# Substitutions in a minibinder against an mRNA interferase

The target is an mRNA interferase with this sequence: MNVKRGDVFFADLSPVVGSEQGGTRPVLIIQNDIGNRFSPTVIIAAITAQIQKAKLPTHVEINAEKYGFERDSVILLEQVRTIDKSRLTDRITQLDHAVMEKVDGALMISLGLVKF

The starting minibinder has this sequence: SKEEKEQIKEAIESLYEYFKSDPEQGAKVTIAVVSVLVDFYGDPDLDKFLKAARKARKDFKAFEKAFKKILKKLD

Predicted structure:
Amino acid sequence: MNVKRGDVFFADLSPVVGSEQGGTRPVLIIQNDIGNRFSPTVIIAAITAQIQKAKLPTHVEINAEKYGFERDSVILLEQVRTIDKSRLTDRITQLDHAVMEKVDGALMISLGLVKF
Amino acid sequence: SKEEKEQIKEAIESLYEYFKSDPEQGAKVTIAVVSVLVDFYGDPDLDKFLKAARKARKDFKAFEKAFKKILKKLD
């Protein structure tokens, strides 16, 4: 399976515990491409439909029309997981550089690499 | 709000310190982080800073000037 950073796949995230995002859902590949090429695992961020007003600085919006999603969605850079590549099913799309730049910023915030 | 301005100020100060230690990487990190913060806060001074930062690119004197300008406005 050819996986690149910025790809959006469907993935089966079950089972989960507590407030973890579960079920089959879109995920964004955030792992570097050396890891994507050579590791049996990938690092992902969960994607959910945009349904709430309250936000975190770790949320990055995806416009449905521009990126071919059925609904406007949000990448949750605080919902980061390592998963086996076998959990990935269909590739949906790849996000462009503009979105991935915001993803990079949100990851730095989420991981405490930038002080608040 | 006053609280939001203080949060923005702390973030910009942190980014500026990183920029001073490593201008090339700090510029890239600043653009990435501030592009998210513009969306989150909706602050017009932060948006102006982002535009100035993107225009500066690898002109680190111009980039530093943009930092000093926004920090003065947040003070």

Every structure and binding outcome here is computed, and none has been measured.

## A32→H

Placing histidine at binder position 32, in helix 2, is predicted to be harmful. The original alanine lies against target E101 and D104, whereas the histidine design has no reliably predicted binding position. A rigid ring close to the backbone may be hard to accommodate here. The starting sequence remains the working design, which is replaced only when another design outperforms it in silico.

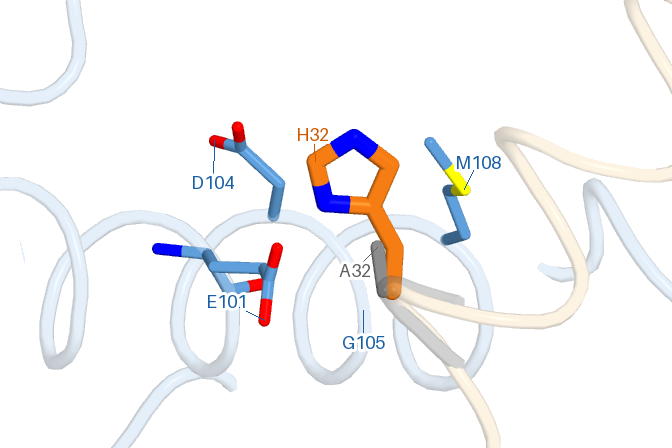
A32→H is shown with the old side chain in gray, the new one in orange, and target E101, D104, G105 and M108 in blue. Only one of the repeated predictions is pictured each time, with dashes for its possible hydrogen bonds; the text follows the consensus of the predictions, so the two can differ.

## V33→N

With V33→N, also in helix 2, the design is predicted to bind worse. Valine sits in a largely nonpolar patch formed by target G105, M108, I109 and V114, and with asparagine the binder's placement becomes uncertain. Burying an amide without hydrogen-bond partners is costly, which probably accounts for the loss. V33 stays.

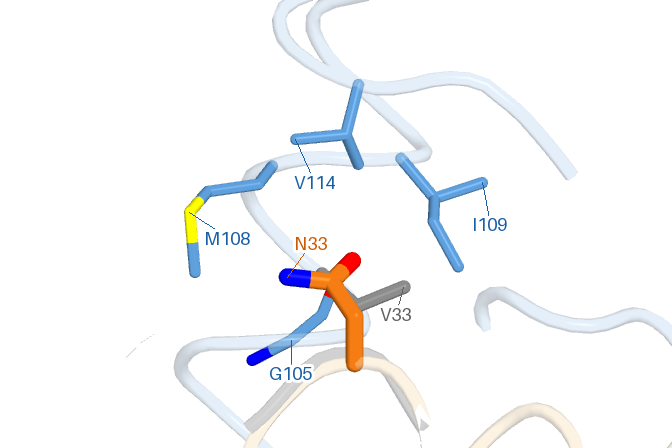
V33→N is shown with target G105, M108, I109 and V114.

## A32→R

The substitution A32→R is predicted to be harmless, but it offers no advantage and is not kept. Arginine retains alanine's contacts with target E101 and D104 and adds a salt bridge to D104. Elsewhere, binder A11 comes to rest against target F116. Unlike histidine, arginine is flexible and reliably positive, which may let it fit this acidic surface. An exposed salt bridge, however, often does little more than repay the cost of displacing water.

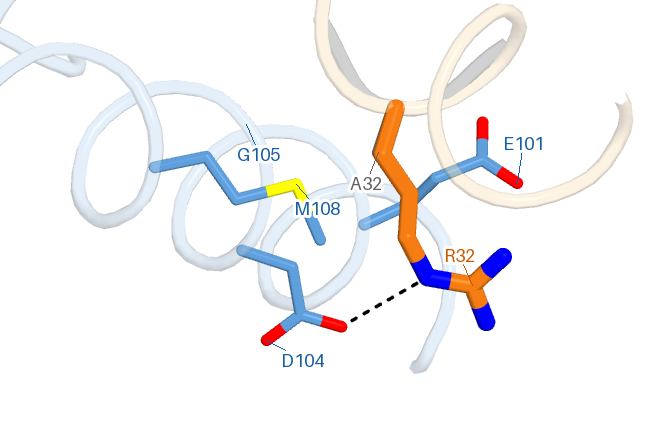
A32→R appears beside target E101, D104, G105 and M108.

## E10→F

The design carrying E10→F in helix 1 underperforms in silico and is set aside. Glutamate only grazes target K115 and F116, and the phenylalanine design cannot be placed with confidence. So marginal a contact does not explain the loss, although this position may simply suit a polar side chain.

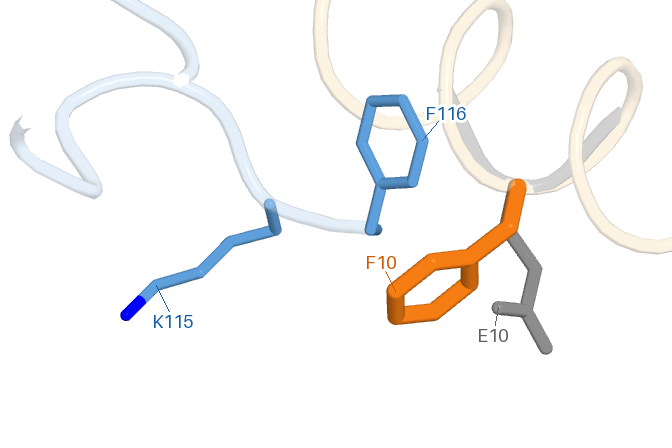
E10→F is overlaid on the working design's pose, near target K115 and F116.

## R54→Y

In helix 3, R54→Y is predicted to be harmful. Arginine forms a salt bridge with target E101, and the tyrosine design has no dependable modelled interface. Tyrosine carries no positive charge, so losing the pairing with glutamate is a likely cause. The working design keeps R54.

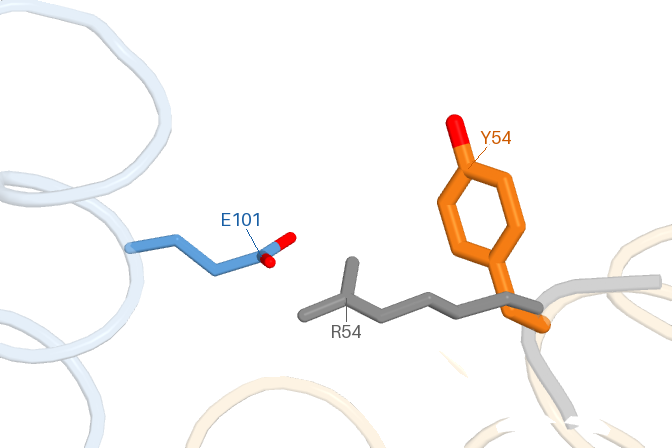
R54→Y is drawn with target E101.

## V33→L/L37→K

Made together in helix 2, V33→L/L37→K give a design that is predicted to bind worse, and neither is retained. Binder V33 ordinarily meets target G105, M108, I109 and V114, while binder L37 lies against target F116. After the change, the arrangement of the complex is uncertain. Leucine may crowd valine's site, or lysine may put a charge on a nonpolar surface, but this design cannot separate the two effects.

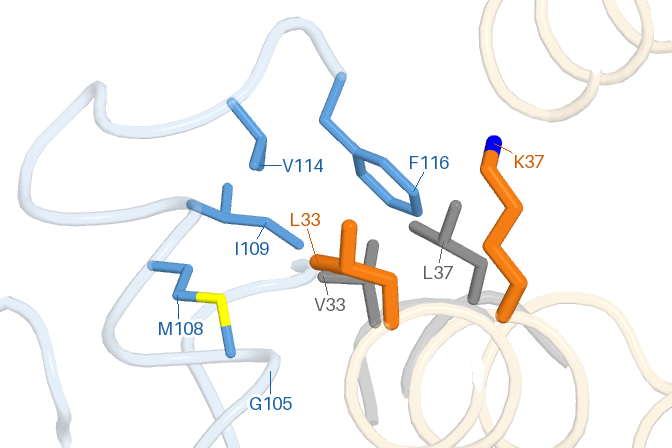
V33→L/L37→K are shown with target G105, M108, I109, V114 and F116.

## A62→L

A62→L, in helix 4, leaves predicted binding about the same. Neither alanine nor leucine makes lasting contact with the target, which fits the neutral result. Binder A11 again picks up a contact with target F116, without evident benefit. The working design is still the starting sequence.

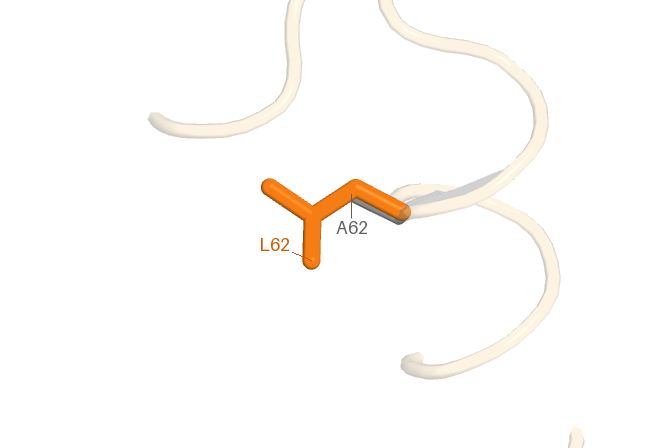
A62→L is shown with no target residue near enough to draw.

## Y18→K

The design with Y18→K in helix 1 outperforms the starting sequence in silico and becomes the working design. Neither tyrosine nor lysine touches the target consistently in these models, so direct contacts do not explain the gain. Lysine favors helices more than tyrosine does and is well suited to solvent, which makes an indirect effect possible.

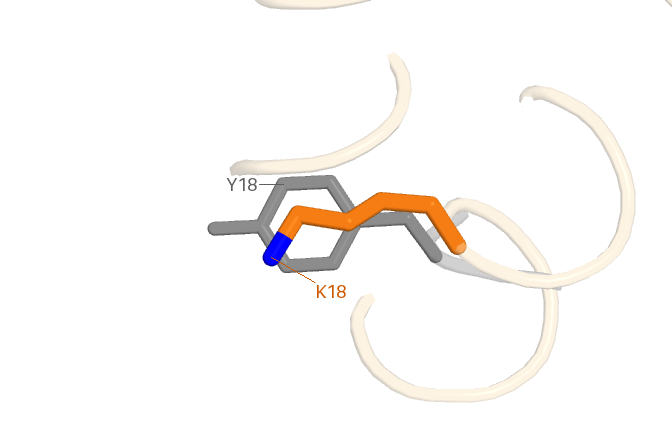
Y18→K is shown without target residues, as none lies close enough.

## S35→E

Adding S35→E in helix 2 is predicted to be very harmful. The small serine just brushes target E101 and K102, and with glutamate no convincing binding arrangement emerges. Although target K102 might seem a good partner for an acid, repulsion from target E101 or the extra bulk may outweigh any attraction. S35 is retained.

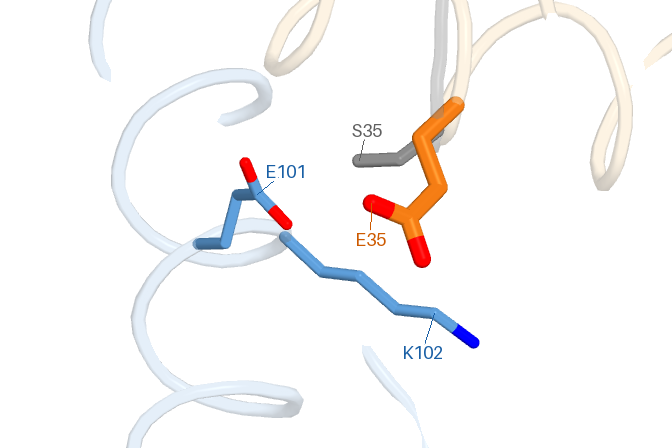
S35→E appears alongside target E101 and K102.

## A11→S

With A11→S in helix 1, the design performs on a par with the working design in silico. Alanine rests against target F116, while serine instead forms a hydrogen bond to the backbone of target K115. Exchanging a small nonpolar contact for a polar one appears to be an even trade, and the substitution is not carried forward.

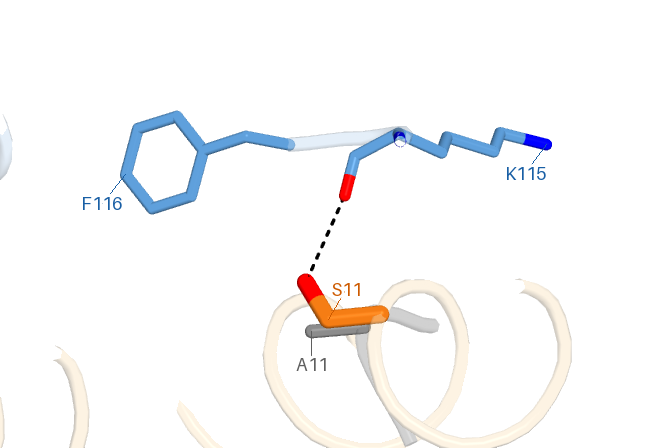
A11→S is drawn with target K115 and F116.

## Q7→R/E10→K

The helix 1 pair Q7→R/E10→K is predicted to be helpful, and both join Y18→K in the working design. Glutamine at position 7 has no persistent target contact, but arginine reaches target F116, whose aromatic ring suits a long side chain with a flat, positive tip. Position 10 stays peripheral: glutamate skims target K115 and F116, and lysine skims only K115.

Other contacts shift as well. Binder K18 now hydrogen-bonds to the backbone of target L113 and lies against target V114. Binder D39 gains packing against target K102, while binder V36 loses touch with target P57. The benefit could come from either substitution or both, perhaps through these wider adjustments.

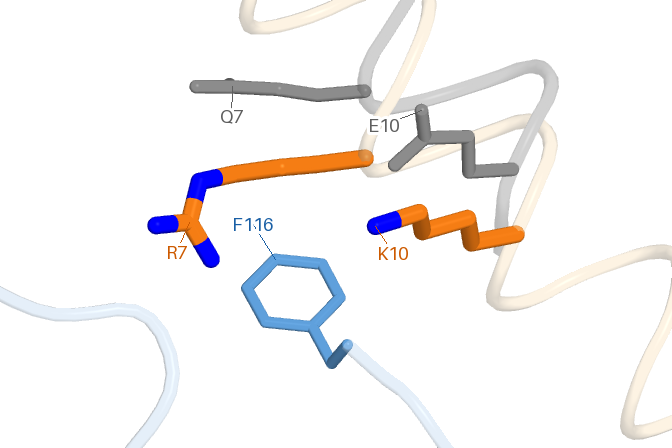
Q7→R/E10→K are shown with target F116.

## I31→L

The design with I31→L in helix 2 underperforms by a wide margin in silico and is discarded. In the working design, isoleucine makes only glancing contact with target E101, yet leucine leaves the binder's position unresolved. That contact cannot account for so large an effect. The two residues differ only in branching, so shape may matter to the binder's own packing.

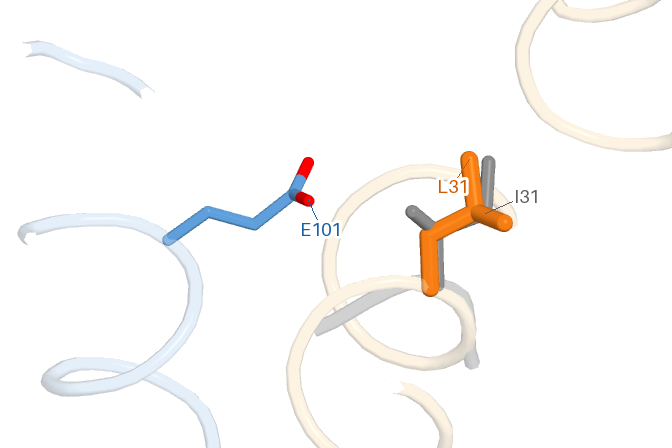
I31→L appears next to target E101.

## S14→N

S14→N, in helix 1, yields a design that is predicted to bind worse. Like serine, asparagine contacts target K115 and hydrogen-bonds to its backbone. The differences lie elsewhere: binder K18 loses its hydrogen bond to target L113 and its contact with target V114, while binder V36 regains target P57. The longer side chain may preserve its own bond by nudging the helix out of position. S14 stays.

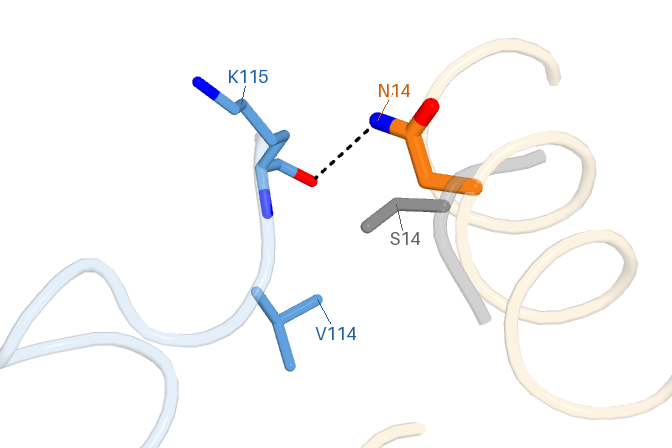
S14→N is shown with target V114 and K115.

## L15→K

At the next position in helix 1, L15→K is predicted to be strongly harmful. Lysine keeps leucine's contact with target V114 and adds a hydrogen bond to the backbone of target L113. However, binder K18 loses its own bond to that backbone, and binder S14 loses both its hydrogen bond and its packing with target K115. A charge at this nonpolar site seems to disrupt more than it adds, so the working design keeps leucine.

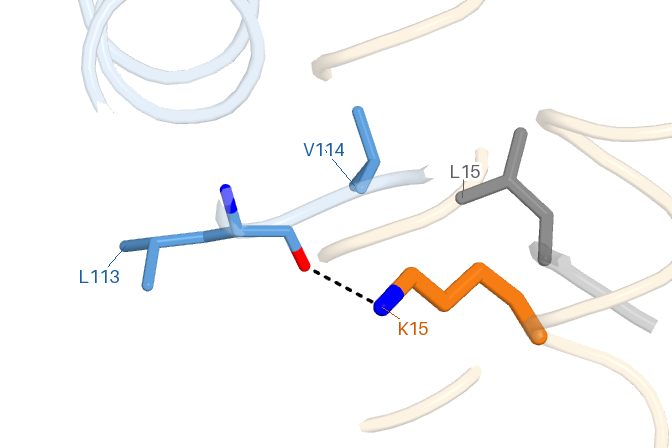
L15→K is drawn beside target L113 and V114.

## V36→L

With V36→L in helix 2, the design is predicted to bind much worse and is dropped. Valine fits against target K102, G105 and A106, whereas leucine contacts target P57 and A106. Binder V33 also loses its contact with target I109. Glycine and alanine let a partner helix approach closely, and the larger leucine probably disturbs that fit.

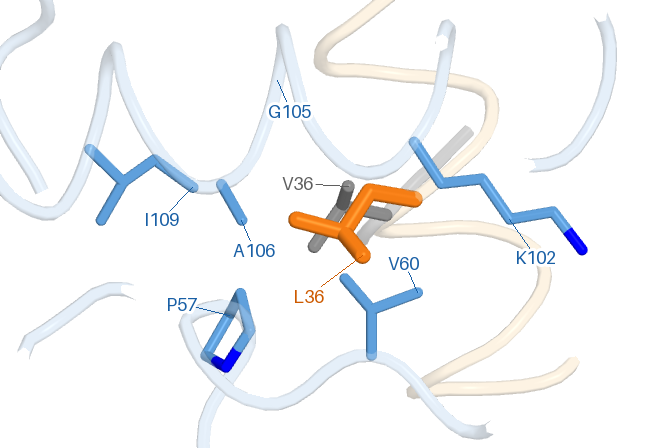
V36→L is shown among target P57, V60, K102, G105, A106 and I109.

## Y41→V

The helix 2 substitution Y41→V makes the design underperform severely in silico. Tyrosine leans on target F116, and the valine design has no well-defined placement on the target. A short, branched side chain probably cannot replace the reach and broad surface of an aromatic ring. Y41 is kept.

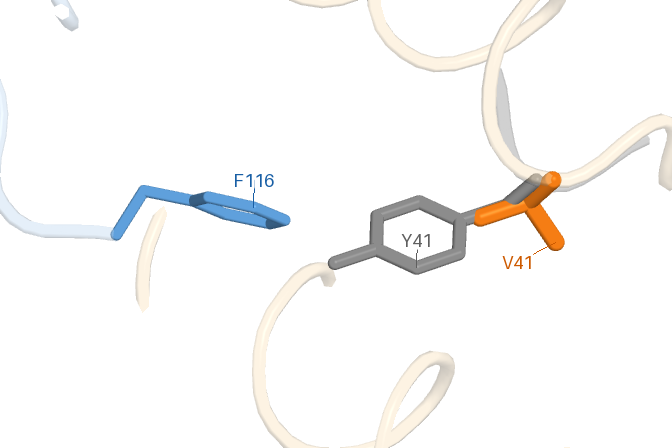
Y41→V appears with target F116.

## V29→A

V29→A, in helix 2, gives a design that is predicted to bind much better, and it becomes the working design. Both valine and alanine contact target M108, so the contacts alone do not explain the improvement. Alanine may allow a closer fit against methionine, and its greater preference for helices may also steady the binder.

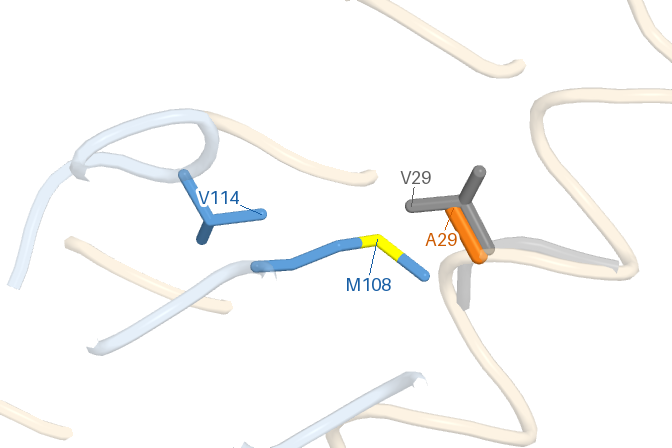
V29→A is shown with target M108 and V114.

## The design with Q7→R/E10→K/Y18→K/V29→A

The best design overall carries Q7→R/E10→K/Y18→K/V29→A. It far outperforms the starting design in silico, and its interface is predicted with confidence.

Its sequence is: SKEEKERIKKAIESLYEKFKSDPEQGAKATIAVVSVLVDFYGDPDLDKFLKAARKARKDFKAFEKAFKKILKKLD

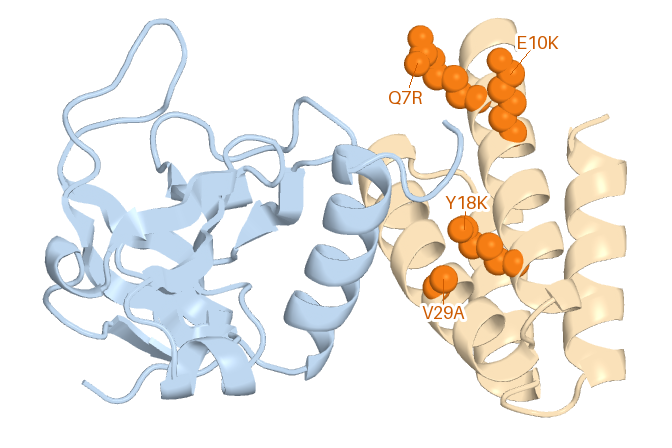
The whole complex is shown with the target in pale blue, the binder in pale orange, and the side chains of Q7→R/E10→K/Y18→K/V29→A as orange spheres.

## What the target wants from a binder

The predictions favor compact nonpolar side chains where binder helix 2 meets the target helix: A29 against target M108, V33 against target G105, M108 and I109, and V36 against target K102, G105 and A106. Binder position 32 accepts alanine or arginine. Beside this core, binder R54 and D39 supply opposite charges to target E101 and K102, and binder F40 covers the target loop from A54 to P57. The roles of D39 and F40 rest on modelled contacts alone.

At the target's C-terminal end, the models favor nonpolar packing combined with backbone hydrogen bonds. Binder L15 meets target V114, while binder L37, Y41 and R7 gather around target F116. A small serine at binder position 14 and a long lysine at 18 bond to the backbones of target K115 and L113, respectively. The benefit of binder R7 and K10 is predicted only for the pair.

The predictions argue against histidine at binder position 32, a polar amide at 33, and extra bulk at 14 or 36. They also disfavor a positive charge at 15, an acid at 35, aromatic rings at 10 or 54, and valine in place of Y41. Even the conservative I31→L fares poorly. An added salt bridge or hydrogen bond is no assurance of better predicted binding, so each substitution is best judged by its effect on the whole interface.